Designing a nanobody against Immunity protein 51

The target was Immunity protein 51 from Actinomycetes, possibly a single domain of it: MPFLVVERDQFVARFPASPADDLEQLEDQDFYVTLTGGPTYYATVMTLGAIDAALRRWAVTGEAAGGRYFFTTDLVITPRPGLTAMIDAIEGLVREGEIGGACQVIPDPT

The starting nanobody, numbered sequentially rather than by an antibody scheme, was: QVQLQESGGGLVQAGGSLRLSCAASGRTSDIRLMGWFRQAPGKEREFVAAVHRYRDKAYYADSVKGRFTISRDNAKNTVFLQMNSLKPEDTAVYYCAGQREIYDLFDPDYYAYWGKGTQVTVSS

Predicted complex (target, then binder):
Amino acid sequence: MPFLVVERDQFVARFPASPADDLEQLEDQDFYVTLTGGPTYYATVMTLGAIDAALRRWAVTGEAAGGRYFFTTDLVITPRPGLTAMIDAIEGLVREGEIGGACQVIPDPT
Amino acid sequence: QVQLQESGGGLVQAGGSLRLSCAASGRTSDIRLMGWFRQAPGKEREFVAAVHRYRDKAYYADSVKGRFTISRDNAKNTVFLQMNSLKPEDTAVYYCAGQREIYDLFDPDYYAYWGKGTQVTVSS
Repeated sequence: MPFLVVERDQFVARFPASPADDLEQLEDQDFYVTLTGGPTYYATVMTLGAIDAALRRWAVTGEAAGGRYFFTTDLVITPRPGLTAMIDAIEGLVREGEIGGACQVIPDPT
Repeated sequence: QVQLQESGGGLVQAGGSLRLSCAASGRTSDIRLMGWFRQAPGKEREFVAAVHRYRDKAYYADSVKGRFTISRDNAKNTVFLQMNSLKPEDTAVYYCAGQREIYDLFDPDYYAYWGKGTQVTVSS
């Protein structure tokens, strides 16, 4: 199955994953967040650990000026890994009205 | 303008391995995600695998998970697909594709850049 779905009162989050994945160990995940009656947003949700791992690898490969910066749009950082922590962060952004400033609107895939 | 060029296709016995390459040229800074689709005769183009350019995150179709590995060399603007334990049902034309990572990863209509394809044939 290409997408898993989590439903909440104000939104539906879809994310690419397999049932075989350990969802509570996720550290880097794409999400498509559709607000009830509203648009769909794209979010990049990462832990500080995943960002640090990328910077360290880039210091070896030479990417991103040898790991001197990390940059991506639509970035949401969580302090802990896992689907639960990531959905909680998304829900916070939605409830506080911050998702429109943090994430870009994309076309509804359906 | 972006151009994608696949290589590495061919004929292989079932159980064998192949490694596909896709080199990107032109304004490659527009590509945030690169991946592979395949199309067998009489079938629709289907997602195989994709990898983000600046993250270690990769995605695989369930039918290839554990057998195929996608990787990249950003210095060469190249993406690879290592295909192990090949089966006759893996026979298809394999297409390299690229998109901005904002859109649906599995829907070919959201991929802006496409290669011309390379044939993979897996014989019994």

Every structure and binding outcome here was computed, and none was measured.

1. The first candidate combined Y54S, Y59W and D104L, and was predicted to bind far worse than the starting baseline. No reliable complex emerged. In CDR2, binder Tyr59 had rested against target Pro16 and hydrogen-bonded to target Gln29 and Asp30. Tryptophan lacks its hydroxyl, a plausible cost, though the other swaps may have contributed.

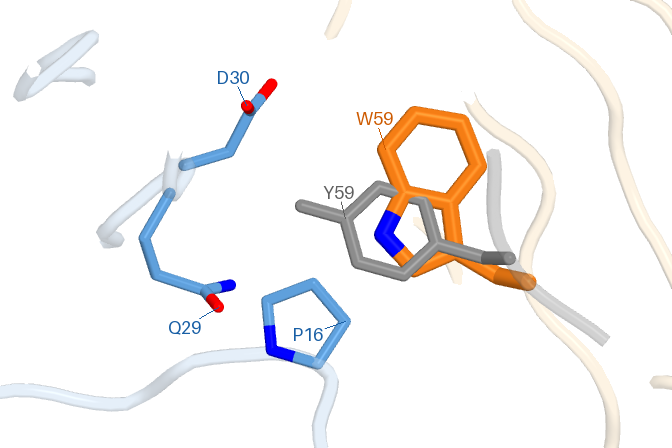
Y59W beside target Pro16, Gln29 and Asp30, with the old side chain gray, the new one orange and target residues blue. Throughout, dashed lines are the polar contacts of just the one model drawn; a bond that most other predictions lack is treated as absent in the text.

2. L105I and F106S, both in CDR3, were predicted to be neutral, so the baseline stayed. Binder residue 105 traded target Pro16 for contact with Asp30 and a backbone hydrogen bond to Tyr32. Binder Ser106 gave up the phenylalanine's contacts with target Pro2, Phe3 and Pro16 and touched Met1, as did framework Phe47. The gains may have offset the losses.

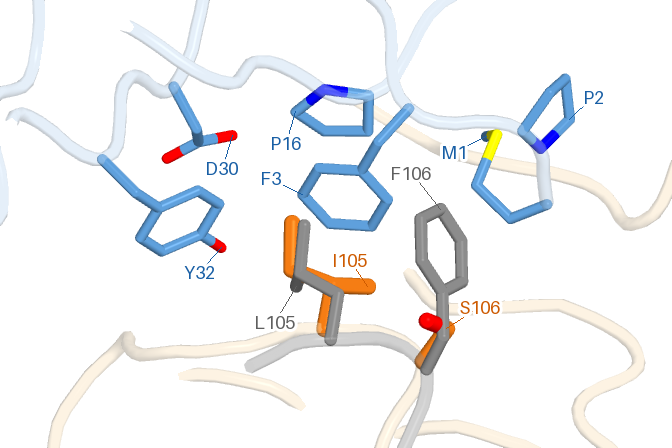
L105I and F106S with target Met1, Pro2, Phe3, Pro16, Asp30 and Tyr32.

3. With L105V and Y110R, predicted binding was about the same, and neither swap was kept. The shorter binder Val105 lost target Pro16, while binder Arg110 exchanged contact with target Pro109 for a hydrogen bond to Thr110. Neither original CDR3 contact seemed indispensable.

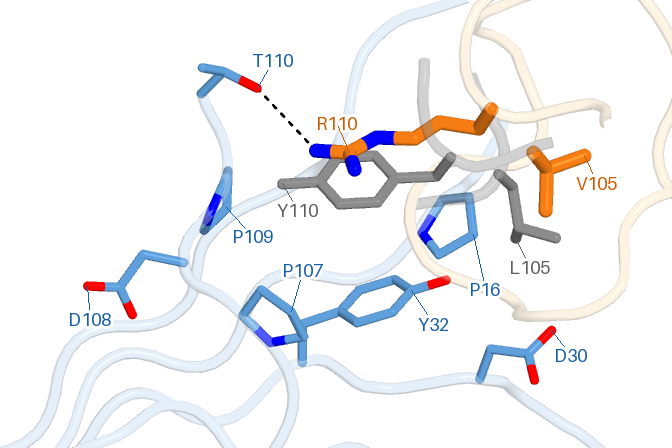
Y110R and L105V near target Pro16, Tyr32, Pro109 and Thr110.

4. The pair R55K and D104I was expected to help, and became the baseline. In CDR2, binder Lys55 preserved the salt bridges to target Asp28 and Asp30, hydrogen-bonded to Thr44 in place of Tyr42, and lay against Phe70. Binder Ile104 extended the aspartate's contact with target Phe3 to Tyr32 and Pro109. An uncharged side chain probably suited those rings better, but the credit could not be divided.

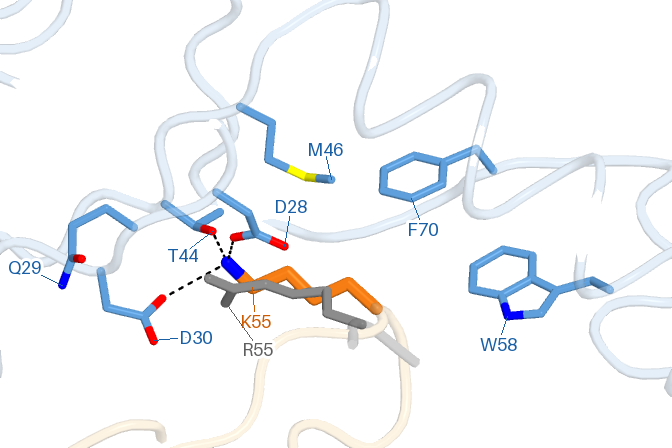
R55K among target Asp28, Asp30, Thr44 and Phe70.

5. Next came Y103M, I104S and L105Y, together predicted to be strongly deleterious. Binder Met103 took over target Phe3, Tyr32 and Pro109 from residue 104, but lost the tyrosine's backbone hydrogen bond to target Tyr32. The nanobody shifted, and binder His52 and Lys55 both let go of target Asp30. Changes in CDR3 had apparently unsettled CDR2, and they were discarded.

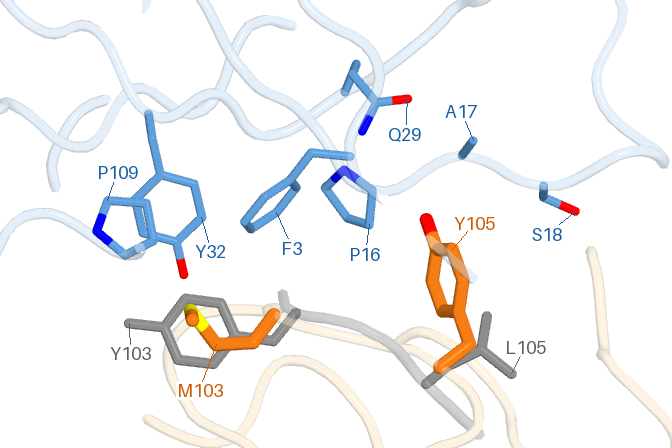
Y103M and L105Y near target Phe3, Pro16, Tyr32 and Pro109, with the old binder superposed on the new pose.

6. A candidate carrying Y59D and F106L was predicted to bind much worse and was dropped. It could not be placed with confidence. Binder Phe106 had touched target Met1 and Phe3, but even serine had been tolerated there in candidate 2. Suspicion therefore fell on binder Asp59, which removed the ring and would bring negative charge toward target Asp30.

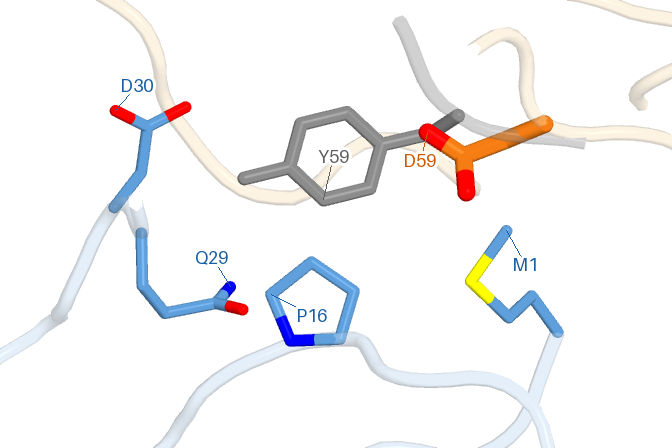
Y59D with target Met1, Pro16, Gln29 and Asp30.

7. Y54W, Y59F and I104P were expected to hurt badly, leaving the baseline in place. Binder Tyr54 had only grazed the target, whereas Trp54 engaged target Thr44, Met46, Trp58, Phe70 and Thr72. But the nanobody moved, and binder Phe59 and Pro104 made no lasting contact. The new surface evidently did not compensate for the lost grip around target Asp30 and Phe3.

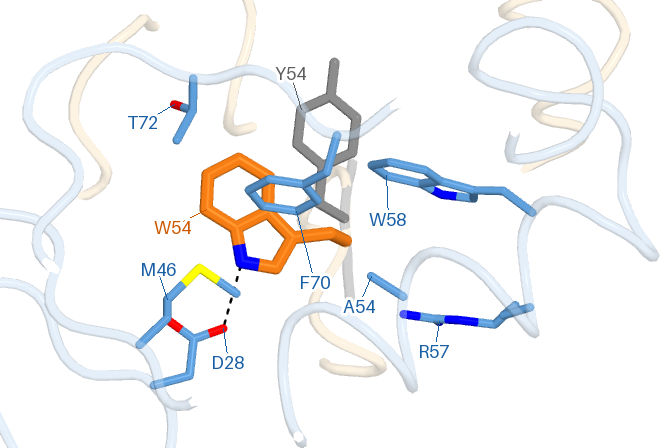
Y54W near target Met46, Trp58, Phe70 and Thr72, with the old binder superposed on the new pose.

8. For K57E, Y103I and Y110F, the prediction was far worse binding, and none was retained. No dependable structure resulted. Binder Lys57 had hydrogen-bonded to the backbone of target Asp28, where glutamate might be repelled. Binder Tyr103 had lain against target Ile106 and Pro107, while Tyr110 had no stable contact to lose.

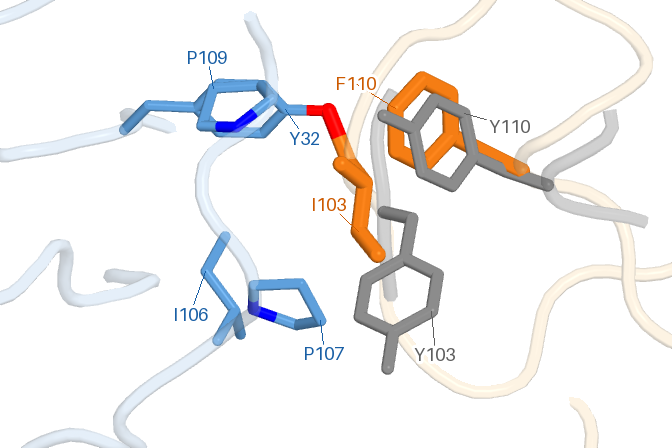
Y103I and Y110F with target Tyr32, Ile106, Pro107 and Pro109.

9. D56Q, Y59F and Y103M were predicted to be highly deleterious and were set aside. The binding mode was unresolved. Binder Asp56 had formed a salt bridge with target Arg57, which neutral glutamine cannot do, and Phe59 again lacked the tyrosine's hydroxyl. Either loss, or the CDR3 swap, could have mattered.

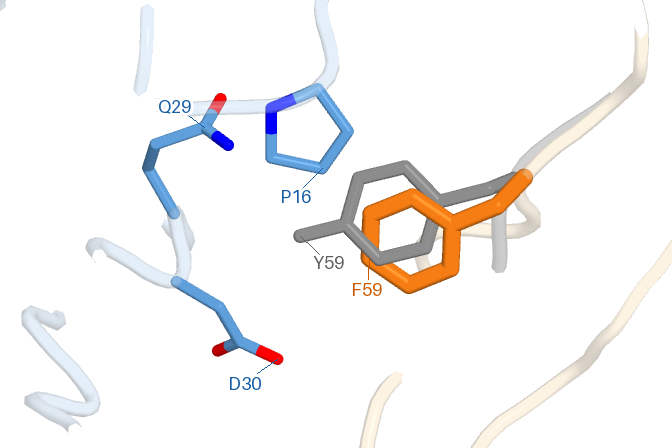
Y59F beside target Pro16, Gln29 and Asp30.

10. The candidate with R32Y, Y103G and I104N was predicted to bind better and became the baseline. Binder Gly103 lost target Ile106 and Pro107 but kept its backbone hydrogen bond to target Tyr32, and binder Leu105 added another. Binder Asn104 stayed against target Phe3 and Pro109 and hydrogen-bonded to the latter's backbone. In CDR1, the binder's new Tyr32 only brushed target Thr73, to which arginine had hydrogen-bonded. Glycine's flexibility may have helped CDR3 settle, though it was not tested alone.

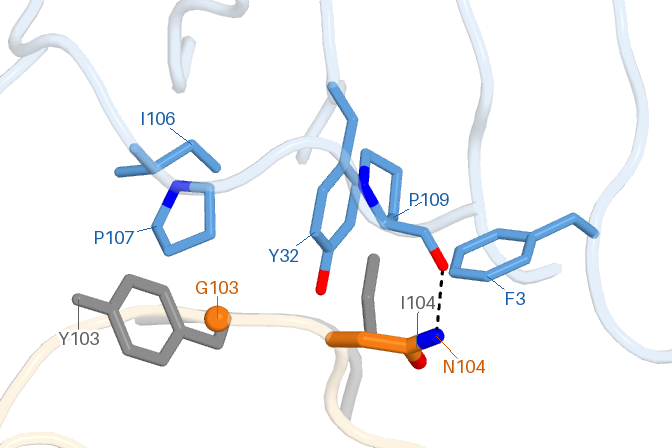
I104N and Y103G with target Phe3, Tyr32, Ile106, Pro107 and Pro109.

11. Y54I with the reversals K55R and G103Y was expected to hurt, so the baseline held. Binder Ile54 touched target Trp58 instead of Phe71, Arg55 kept its salt bridges but lost target Phe70, and Tyr103 regained target Ile106 and Pro107. Elsewhere, binder Asp56 parted from target Trp58 and framework Arg72 from target Glu63. Those losses along the target's helical side may have outweighed the gains.

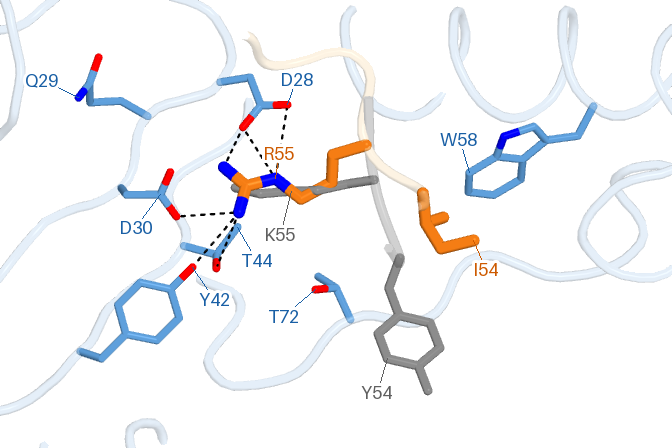
K55R and Y54I near target Asp28, Asp30, Tyr42, Thr44 and Trp58.

12. After D56S and L105Y, the nanobody was predicted to bind far worse, and both were rejected. Binder Ser56 lost the salt bridge to target Arg57, and Tyr105 still touched target Pro16 but lost the backbone bond to Tyr32. The nanobody shifted, pulling binder Lys55 off target Asp28. Candidate 5 had also shifted with Tyr105, hinting that this ring was too bulky.

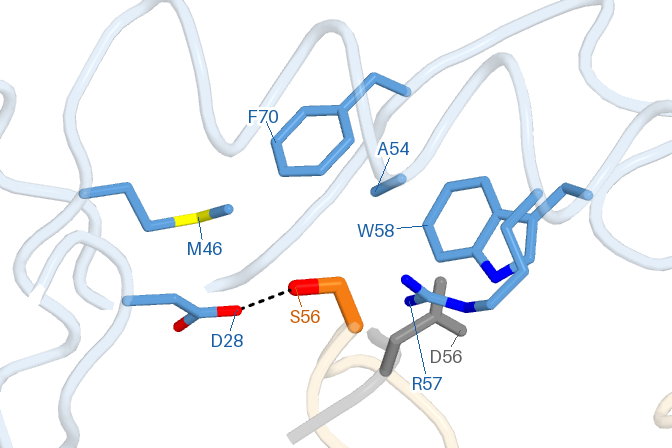
D56S with target Asp28, Arg57, Trp58 and Phe70.

13. K55R and L105I were predicted to make little difference and were not adopted. Binder Arg55 bridged target Asp28 and Asp30 just as lysine had, while Ile105 kept target Pro16 but lost the backbone bond to Tyr32. Either positive side chain seemed workable at 55, suggesting that arginine alone did not explain candidate 11.

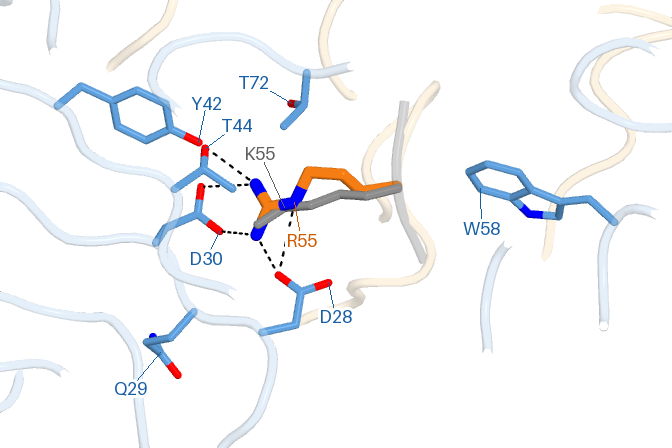
K55R among target Asp28, Asp30, Tyr42, Thr44 and Thr72.

14. Combining H52D, I102T and N104Y was expected to hurt severely, and the baseline remained. Binder His52 had hydrogen-bonded to target Asp30 and Tyr42, whereas Asp52 put like charge beside Asp30, probably a penalty. In CDR3, the smaller Thr102 lost target Gln104 and Ile106, and Tyr104 left target Phe3 and Pro109 for Tyr32 and Ile106.

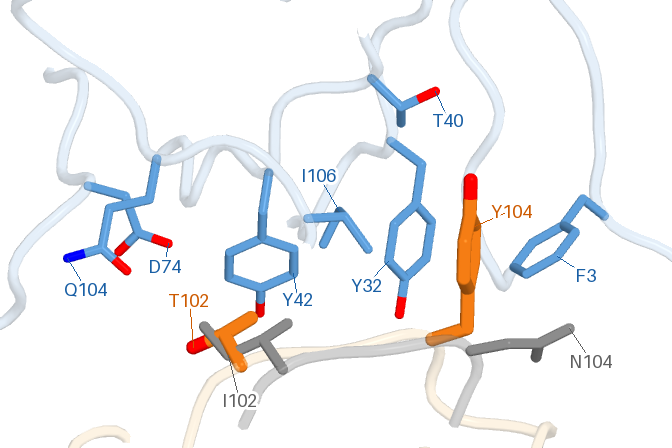
I102T and N104Y near target Phe3, Tyr32, Tyr42, Gln104 and Ile106.

15. K57R, Y59L and F106V gave a candidate predicted to bind much worse, which went no further. Its placement was uncertain. Binder Arg57 conserved the charge beside target Asp28, but Leu59 could not reproduce the tyrosine's hydrogen bonding to target Asp30, and Val106 offered less surface for target Phe3 and Pro16.

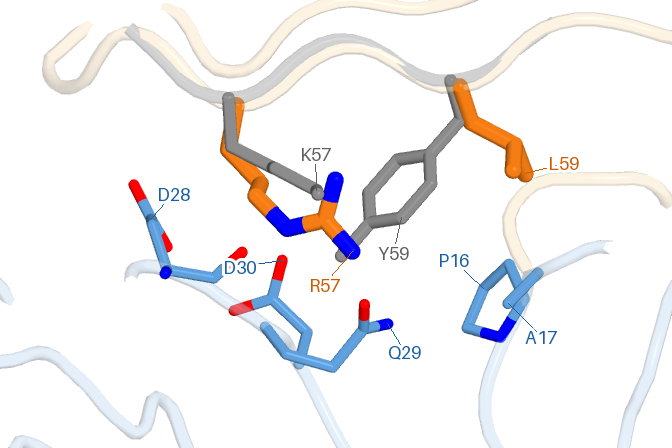
K57R and Y59L near target Pro16, Asp28 and Asp30, with the variant superposed on the earlier pose.

16. The set Y59F, G103A and Y110W was predicted to be strongly deleterious and was abandoned. No trustworthy complex was found. Binder position 103 had accommodated tyrosine, and 110 had tolerated arginine, so the likeliest cause was the missing hydroxyl at 59, facing target Asp30.

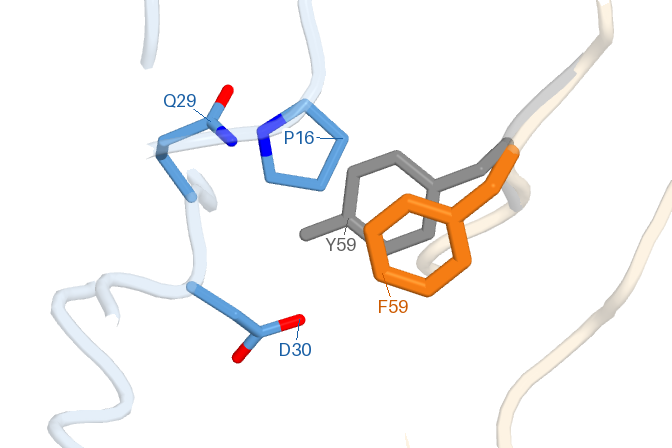
Y59F near target Pro16, Gln29 and Asp30, with the variant superposed on the earlier pose.

17. With Y59W, N104S and L105I, far worse binding was predicted, and the baseline stood. The model found no convincing arrangement. Binder Ile105 had appeared in neutral candidates, which pointed toward Trp59, or toward Ser104 replacing the asparagine that had held target Phe3 and Pro109.

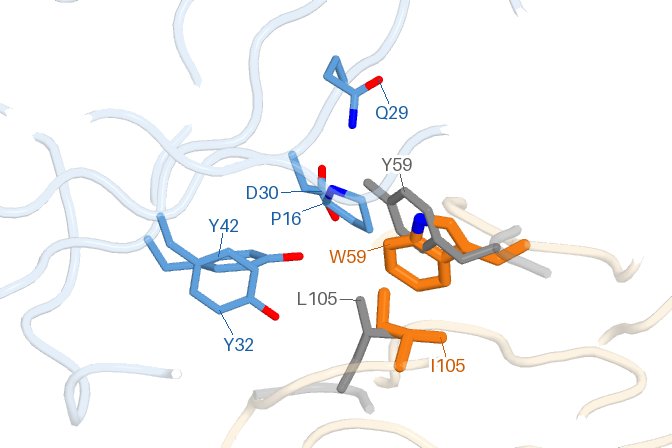
Y59W and L105I with target Pro16, Gln29, Asp30, Tyr32 and Tyr42.

18. H52V, Q99M and Y110D were expected to help, and all were kept. Binder Val52 gave up the hydrogen bonds to target Asp30 and Tyr42, Asp110 lost target Pro107, and residue 99 had no lasting contact before or after. Binder Lys55 did gain target Met46, and framework Asn74 hydrogen-bonded to the backbone of target Thr61, but the swapped residues' own contacts did not explain the gain.

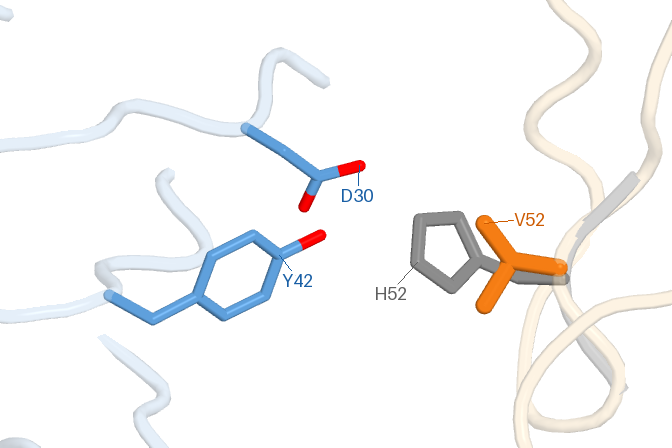
H52V beside target Asp30 and Tyr42.

Candidate 18 was the best overall, predicted to bind far better than the start, with a confidently modelled interface. It carried R32Y, H52V, R55K, Q99M, Y103G, D104N and Y110D: QVQLQESGGGLVQAGGSLRLSCAASGRTSDIYLMGWFRQAPGKEREFVAAVVRYKDKAYYADSVKGRFTISRDNAKNTVFLQMNSLKPEDTAVYYCAGMREIGNLFDPDDYAYWGKGTQVTVSS

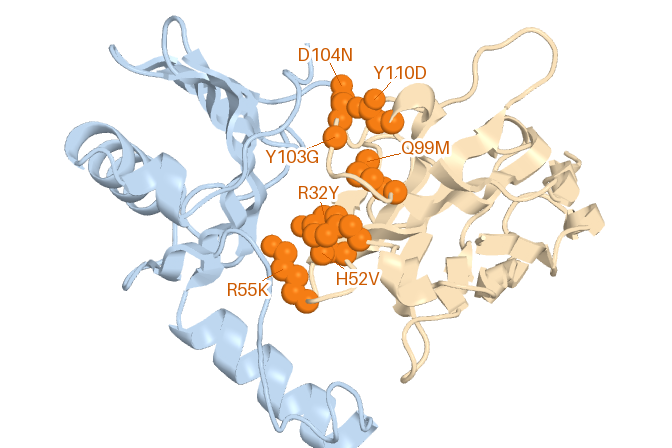
The final complex, with the target pale blue, the binder pale orange and side chains that differ from the start as orange spheres.

No swap was tested alone, so the lessons were inferences. In CDR2, the predictions favored Tyr59, with its ring against target Pro16 and its hydroxyl available to Asp30. Every candidate that replaced it was predicted to bind far worse. They also favored positive charge at binder 55 for target Asp28 and Asp30, Lys57 beside target Asp28, and Asp56 opposite target Arg57. At binder 52, valine was compatible with the best result.

In CDR3, the predictions favored hydrophobic Ile102 against target Tyr42 and Ile106, and Gly103 and Leu105 offering backbone hydrogen bonds to target Tyr32. Asparagine or isoleucine at 104 suited target Phe3 and Pro109. Binder Phe106 covered target Met1, Phe3 and Pro16, though it appeared more replaceable, as did residue 110. The changes to avoid, on these predictions, were replacing Tyr59, adding negative charge near target Asp28 or Asp30, removing the charge at binder 56, and putting bulky tyrosine at 105.